The target is a DinB family protein from Bacteroidota, or possibly one domain of it: MKEKILSANARYTAEVEALLNELASLGDERLNRKPADGGWSAIQTLHHLILVEENSIAYIYKKLSFNPQLEKIGLNAWLRSLLLRLSLRSPIKFKAPKSASNELIPERGTLEEISARWQKIRGEWEGFFEKMSPELYDKAAYKHPRAGRLSWLQMIDFFNSHFERHRRQARRAVL

The starting design is a 67-residue minibinder: DPEDNQMNLEFAKEMAREIGKVLREFAEKGEKPSKEDAGIFGAMLVVMKILLKRYIKNKAEAEKKSQ

A model of the two together, with the target as the first chain:
Amino acid sequence: MKEKILSANARYTAEVEALLNELASLGDERLNRKPADGGWSAIQTLHHLILVEENSIAYIYKKLSFNPQLEKIGLNAWLRSLLLRLSLRSPIKFKAPKSASNELIPERGTLEEISARWQKIRGEWEGFFEKMSPELYDKAAYKHPRAGRLSWLQMIDFFNSHFERHRRQARRAVL
Amino acid sequence: DPEDNQMNLEFAKEMAREIGKVLREFAEKGEKPSKEDAGIFGAMLVVMKILLKRYIKNKAEAEKKSQ
Repeated sequence: MKEKILSANARYTAEVEALLNELASLGDERLNRKPADGGWSAIQTLHHLILVEENSIAYIYKKLSFNPQLEKIGLNAWLRSLLLRLSLRSPIKFKAPKSASNELIPERGTLEEISARWQKIRGEWEGFFEKMSPELYDKAAYKHPRAGRLSWLQMIDFFNSHFERHRRQARRAVL
Repeated sequence: DPEDNQMNLEFAKEMAREIGKVLREFAEKGEKPSKEDAGIFGAMLVVMKILLKRYIKNKAEAEKKSQ
């Protein structure tokens, strides 16, 4: 189980790094350009991805400090996670959650700042999984607002699917 | 648990609404979804149907236990 979690997390980190390398040649002016339809710039999109991860690990630390009695993953949560992943691959346009909007996505930024912040949170996730006790492997500490309680693998799959969705959005924004 | 089961209903309803919005956009443009997009919608509808069946079954079972 731990090997699967670490491997899945490392694969996601590699995809994050690949996108950052892809964007490195474009320059910050282009990365901050807002699309004509009024959506997020590439920088804003990447900030959103980072904030979701930062908020998620903060939620987990808080949950583990207050409630050690966690439930196993049920079939409902598994089915909702599958529906979520399918929806993220679809042309459905999601409205940003109020929590992400309330955290004030920076209007502008640099790829250097984004890279440093994303590398930091990816390192925090890796360290968390490396130190995670075996009692937690089959517990559902993370809560997704739509899918509910997720396993660690389902949470990483959500991050990856959510990343893939917004990667397309960031690529469109720089065209 | 009843809150967990209710999430099946609410998420399925949200997804039905969002699929409808996308299909309306295609209709307004006089376009059809790609074969890939249509396949994804089909898979989503199957999962939504399963979630709704589970909602109904689990709610009925919870009502029997409360008798």

The site on the target is a helical stretch presenting Leu79, Leu83 and Leu86, with polar Asn76 and Arg80 alongside. Loops carrying Pro91, Ile92 and Arg146 flank it, and the binder lays two helices across this surface. All structures and outcomes here are computed, so experiments might show something different. Mutations are always in the binder, and each round is compared with the running best.

## Round 1: Leu51Arg

We begin in the binder's second helix, where Leu51 rests on the target's Leu79 and Arg80. Leu51Arg ranks far lower, and no reliable pose emerges. Arginine probably brings an unwelcome charge to a greasy spot beside another positive residue.

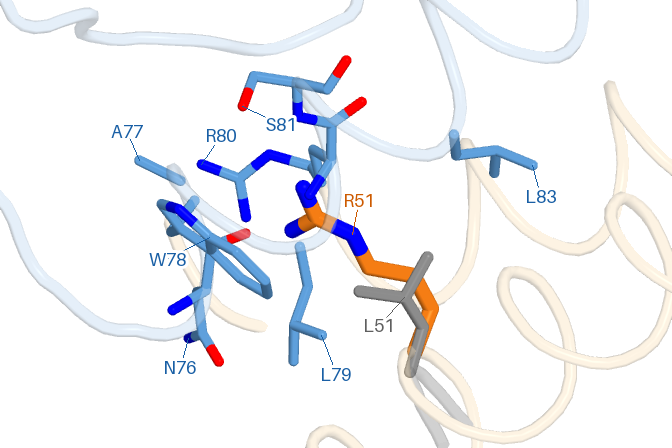
Leu51Arg overlaid on the earlier pose, with the old side chain gray, the new one orange, and target residues including Leu79 and Arg80 blue. Dashes in these pictures mark polar contacts in a single prediction; the text counts only contacts that most of the models share.

## Round 2: Met7Arg

Met7, in the first helix, touches the target's Arg80 and Gly148. Met7Arg brings a large predicted loss. The binder's placement becomes uncertain, perhaps because the target's nearby arginines repel the new charge.

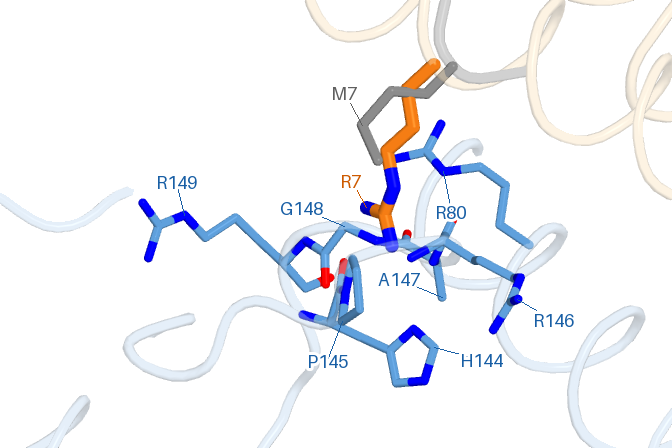
Met7Arg overlaid on the earlier pose, with target Arg80, Arg146 and Gly148.

## Round 3: Met44Phe

Met44 reaches from the second helix to the target's Leu83, Leu86, Ser87 and Ile92. Met44Phe is far inferior by the score and has no dependable pose. A rigid ring may not fit where flexible methionine does.

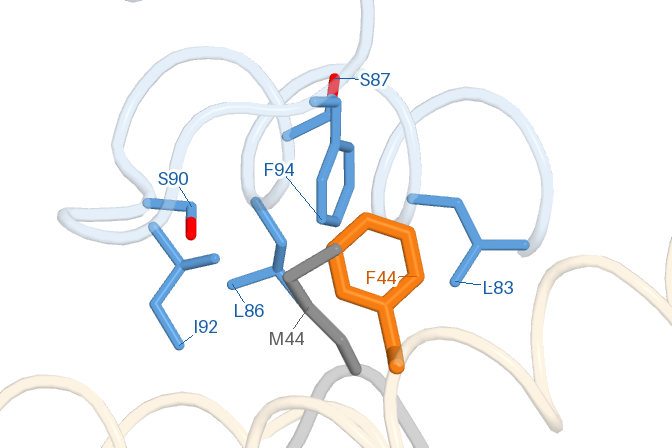
Met44Phe with target Leu83, Leu86, Ser87 and Ile92.

## Round 4: Leu51Asn

Leu51Asn replaces the leucine lying against target Leu79 and Arg80 with a neutral amide. It is predicted to impair binding severely, again without a settled pose. Since charged and neutral polar replacements both fare badly, losing hydrophobic contact is the likely shared cause.

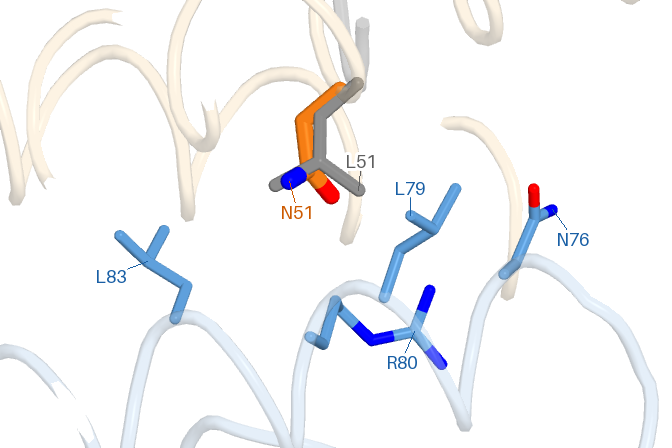
Leu51Asn overlaid on the earlier pose, with target Leu79 and Arg80.

## Round 5: Phe11Leu

Phe11, in the first helix, sits against the target's Arg80, Leu83, Leu84 and Arg146. Phe11Leu ranks higher and becomes the running best. Leucine keeps the same partners, while binder Met7 loses touch with target Gly148. A smaller hydrophobe seems adequate, though these contacts do not explain the gain.

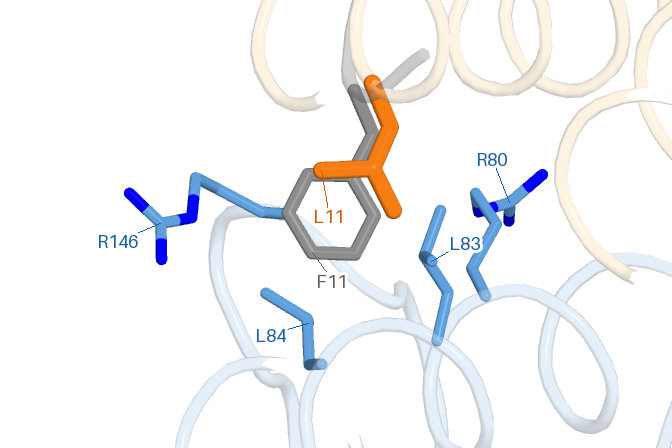
Phe11Leu with target Arg80, Leu83, Leu84 and Arg146.

## Round 6: Met7Phe

Met7 now lies on the target's Arg80 and Arg146. With Met7Phe, the predicted loss is large. The ring turns up at target Arg89 and Pro91, and binder Leu11 and Val47 lose target Leu84 and Leu83, respectively. Such different partners suggest that the whole binder has shifted.

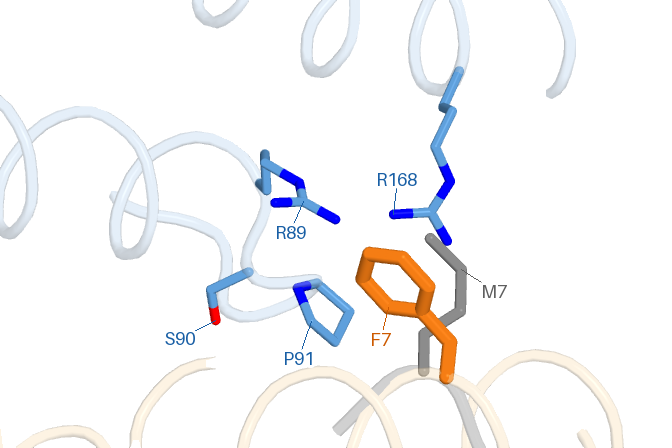
Met7Phe, with the old binder overlaid on the new pose, near target Arg89 and Pro91.

## Round 7: Glu14Tyr

Glu14, in the first helix, leans on the target's Arg146 and forms a salt bridge with it. Glu14Tyr ranks much lower. Tyrosine still touches the arginine but cannot pair with its charge, a plausible reason for the drop. Binder Met44 also loses target Ile92.

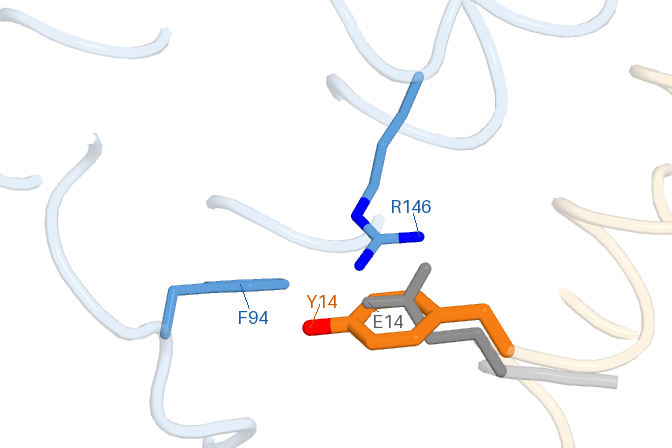
Glu14Tyr with target Phe94 and Arg146.

## Round 8: Asp37Gln

Early in the second helix, Asp37 contacts the target's Pro91. Asp37Gln is predicted to impair binding greatly, leaving the pose unresolved. That modest contact hardly explains it, although aspartate often stabilizes the start of a helix.

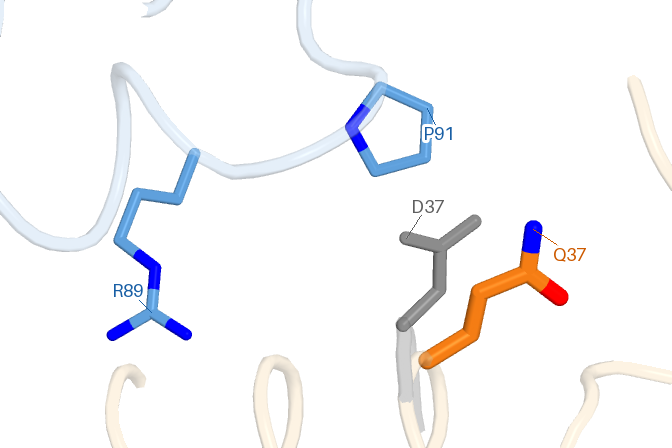
Asp37Gln overlaid on the earlier pose, with target Arg89 and Pro91.

## Round 9: Asp4Glu, Met7Glu and Leu11Phe

Asp4Glu, Met7Glu and Leu11Phe arrive together in the first helix. Asp4 hydrogen-bonds to target Asn76 and holds target Arg80 through a salt bridge and a backbone hydrogen bond. Met7 and Leu11 both touch target Arg80 and Arg146, with Leu11 also reaching Leu83 and Leu84.

The combination is far inferior by the score and yields no trustworthy pose. A longer acid at 4 or a charge at 7 could be disruptive, but we cannot separate the effects.

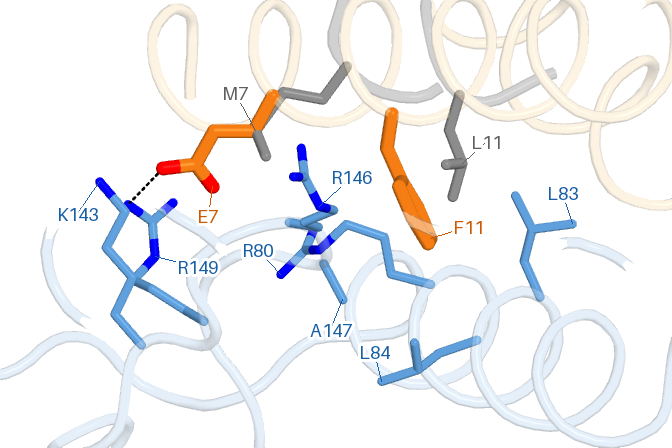
Leu11Phe and Met7Glu with target Arg80, Leu83, Leu84 and Arg146.

## Round 10: Glu14His

Glu14His alters the salt-bridge partner of the target's Arg146. The result is a large predicted loss. Histidine keeps the contact without the bridge, while binder Met7 picks up target Gly148 and binder Met15 picks up target Ser87. These additions apparently cannot replace the charge pairing.

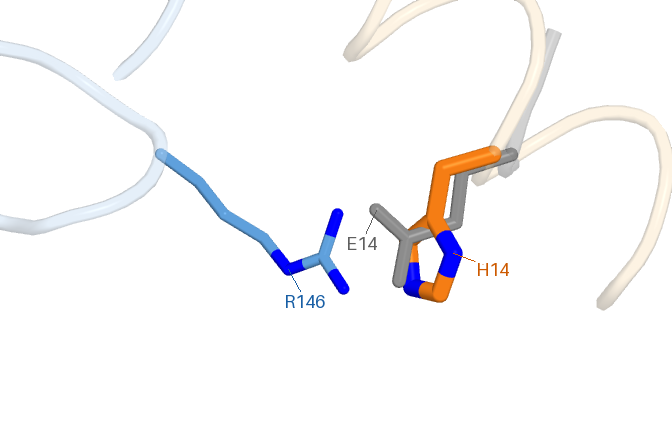
Glu14His with target Arg146.

## Round 11: Lys13Leu

Lys13, in the first helix, has no lasting contact with the target. Lys13Leu is predicted to improve binding and joins Leu11 in the running best.

The new leucine has no steady partner either. Elsewhere, binder Met7 gains target Gly148 and Ile40 gains target Leu86, while Leu11 loses target Leu84. Binder Asp1 also approaches the like-charged target Glu71. Any benefit is probably indirect, perhaps through a steadier helix.

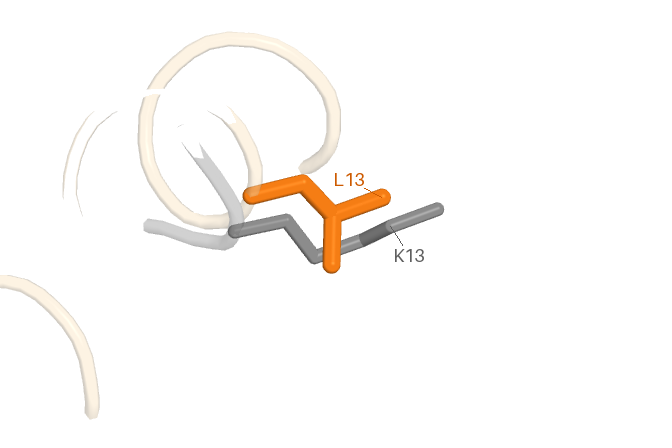
Lys13Leu, with no target residue near enough to be drawn.

## Round 12: Leu11Phe

Leu11 currently touches the target's Arg80, Leu83 and Arg146. Leu11Phe, restoring the original residue, is superior by the score and is carried forward. The ring keeps those partners and adds target Leu84 and Ala147, so it may fill the space better. Yet leucine ranked higher with Lys13 present, so the preference seems to depend on context.

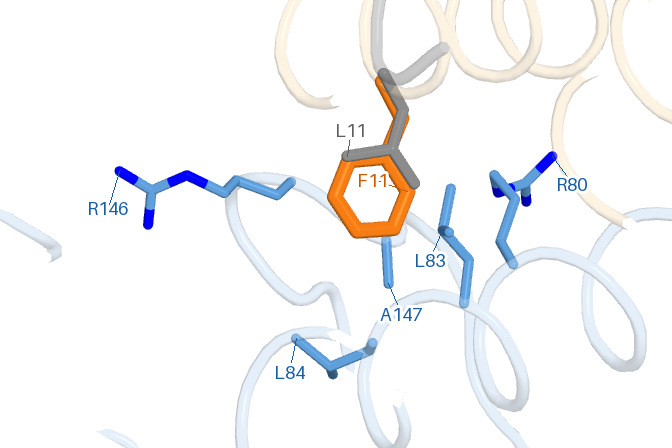
Leu11Phe with target Arg80, Leu83, Leu84, Arg146 and Ala147.

## Round 13: Met7Phe

Met7Phe is now tried alongside Phe11 and Leu13, replacing a methionine that contacts target Arg80, Arg146 and Gly148. It ranks far lower. The ring lands on target Pro91, away from methionine's partners, again suggesting a displaced binder.

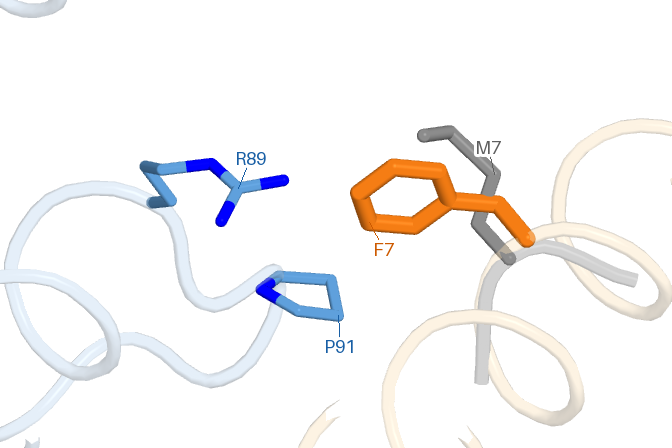
Met7Phe, with the old binder overlaid on the new pose, near target Arg89 and Pro91.

## Round 14: Phe11Asp, Met48Val and Leu51His

Phe11Asp, Met48Val and Leu51His span both helices. Phe11 covers the target's patch around Leu83, Leu84 and Arg146, Met48 touches target Leu83, and Leu51 meets target Leu79 and Arg80. Together they bring a heavy predicted loss, and the binder cannot be placed with confidence. Stripping away so much hydrophobic surface is the likely cause, though no single mutation can be blamed.

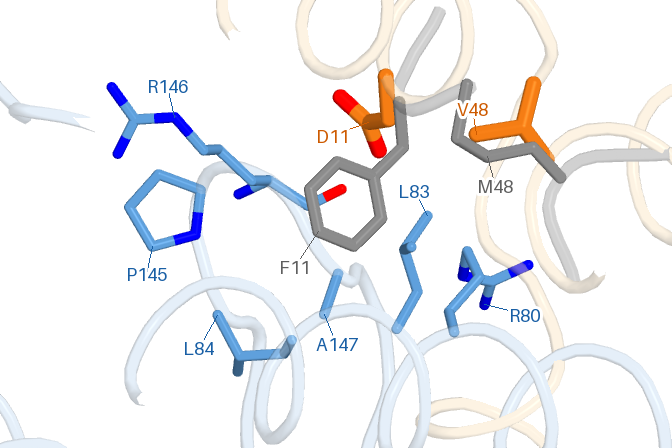
Phe11Asp and Met48Val overlaid on the earlier pose, with target Arg80, Leu83, Leu84 and Arg146.

## Round 15: Asn8Leu

Asn8, in the first helix, hydrogen-bonds to the target's Asn76 and Arg80. Asn8Leu is inferior by the score. Leucine touches both but bonds to neither, and binder Asp4 loses its hydrogen bonds to them too. Binder Met7 trades target Arg80 for Lys143, and binder Arg54 gains target Leu79. Asparagine appears to hold a small polar network together.

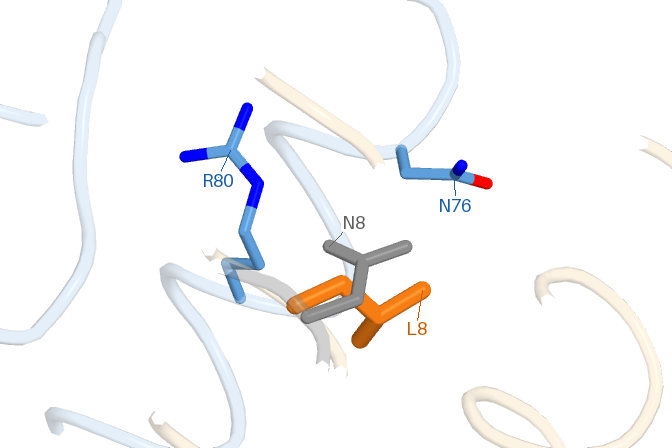
Asn8Leu with target Asn76 and Arg80.

## Round 16: Glu14Gln

Glu14Gln keeps the shape of the residue paired with target Arg146 but removes its charge. It ranks lower, though the drop is milder than those seen with the rings. Glutamine retains the contact and loses the salt bridge, our clearest hint that the charge itself matters.

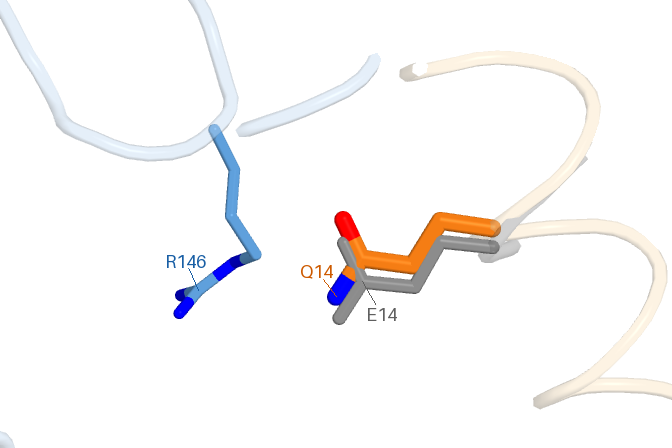
Glu14Gln with target Arg146.

## Round 17: Met7Phe, Glu25Lys and Glu28Lys

Met7Phe, Glu25Lys and Glu28Lys all fall in the first helix. Met7 contacts target Arg80, Arg146 and Gly148, Glu25 only grazes target Lys93, and Glu28 has no regular partner. The set gives a predicted gain, and all three enter the running best.

Phe7 now keeps methionine's partners and adds target Lys143 and Ala147, while neither lysine makes a steady contact. Met7Phe alone ranked far lower in this same background, so one or both lysines seem to change how the ring is accommodated. The contacts do not show how.

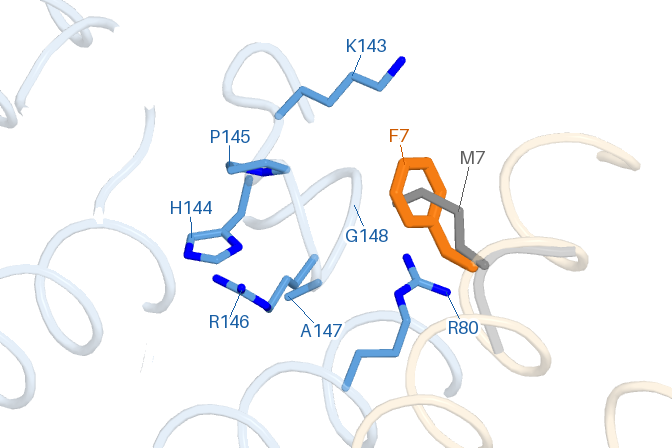
Met7Phe with target Arg80, Lys143, Arg146, Ala147 and Gly148.

## Round 18: Val22Asn

Val22, in the first helix, meets the target's Pro91 and Ile92. Val22Asn leaves the ranking essentially level, and valine stays. Asparagine keeps only Ile92, suggesting that this edge of the interface is fairly tolerant.

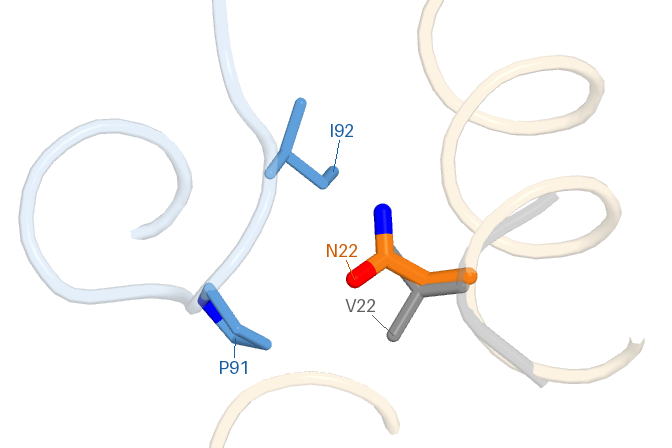
Val22Asn with target Pro91 and Ile92.

## The design and its target

The overall best comes from round 17 and carries Met7Phe, Lys13Leu, Glu25Lys and Glu28Lys. It ranks far higher than the start, and its interface is predicted with confidence.

Its sequence is: DPEDNQFNLEFALEMAREIGKVLRKFAKKGEKPSKEDAGIFGAMLVVMKILLKRYIKNKAEAEKKSQ

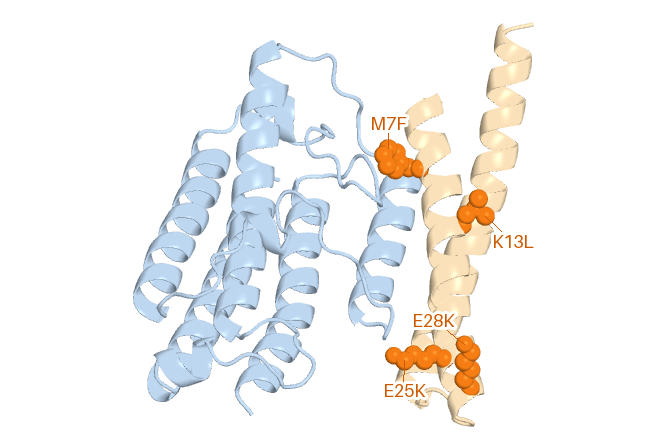
The final complex, with the target pale blue, the binder pale orange, and side chains that differ from the start as orange spheres.

The predictions favor a hydrophobic center over the target's Leu79, Leu83 and Leu86: leucine at binder position 51, flexible methionine at 44, and phenylalanine or leucine at 11, depending on context. Around it they favor matched polar groups, with binder Asp4 and Asn8 engaging target Asn76 and Arg80, and an acid at 14 pairing with target Arg146. They also favor keeping binder Asp37, and Leu13 away from the interface.

At binder position 7, they prefer methionine, or phenylalanine when accompanied by Lys25 and Lys28. What they advise against is a polar residue at 51, arginine at 7, an aromatic ring at 44, and trading the polar partners at 8 and 14 for side chains that merely touch the target.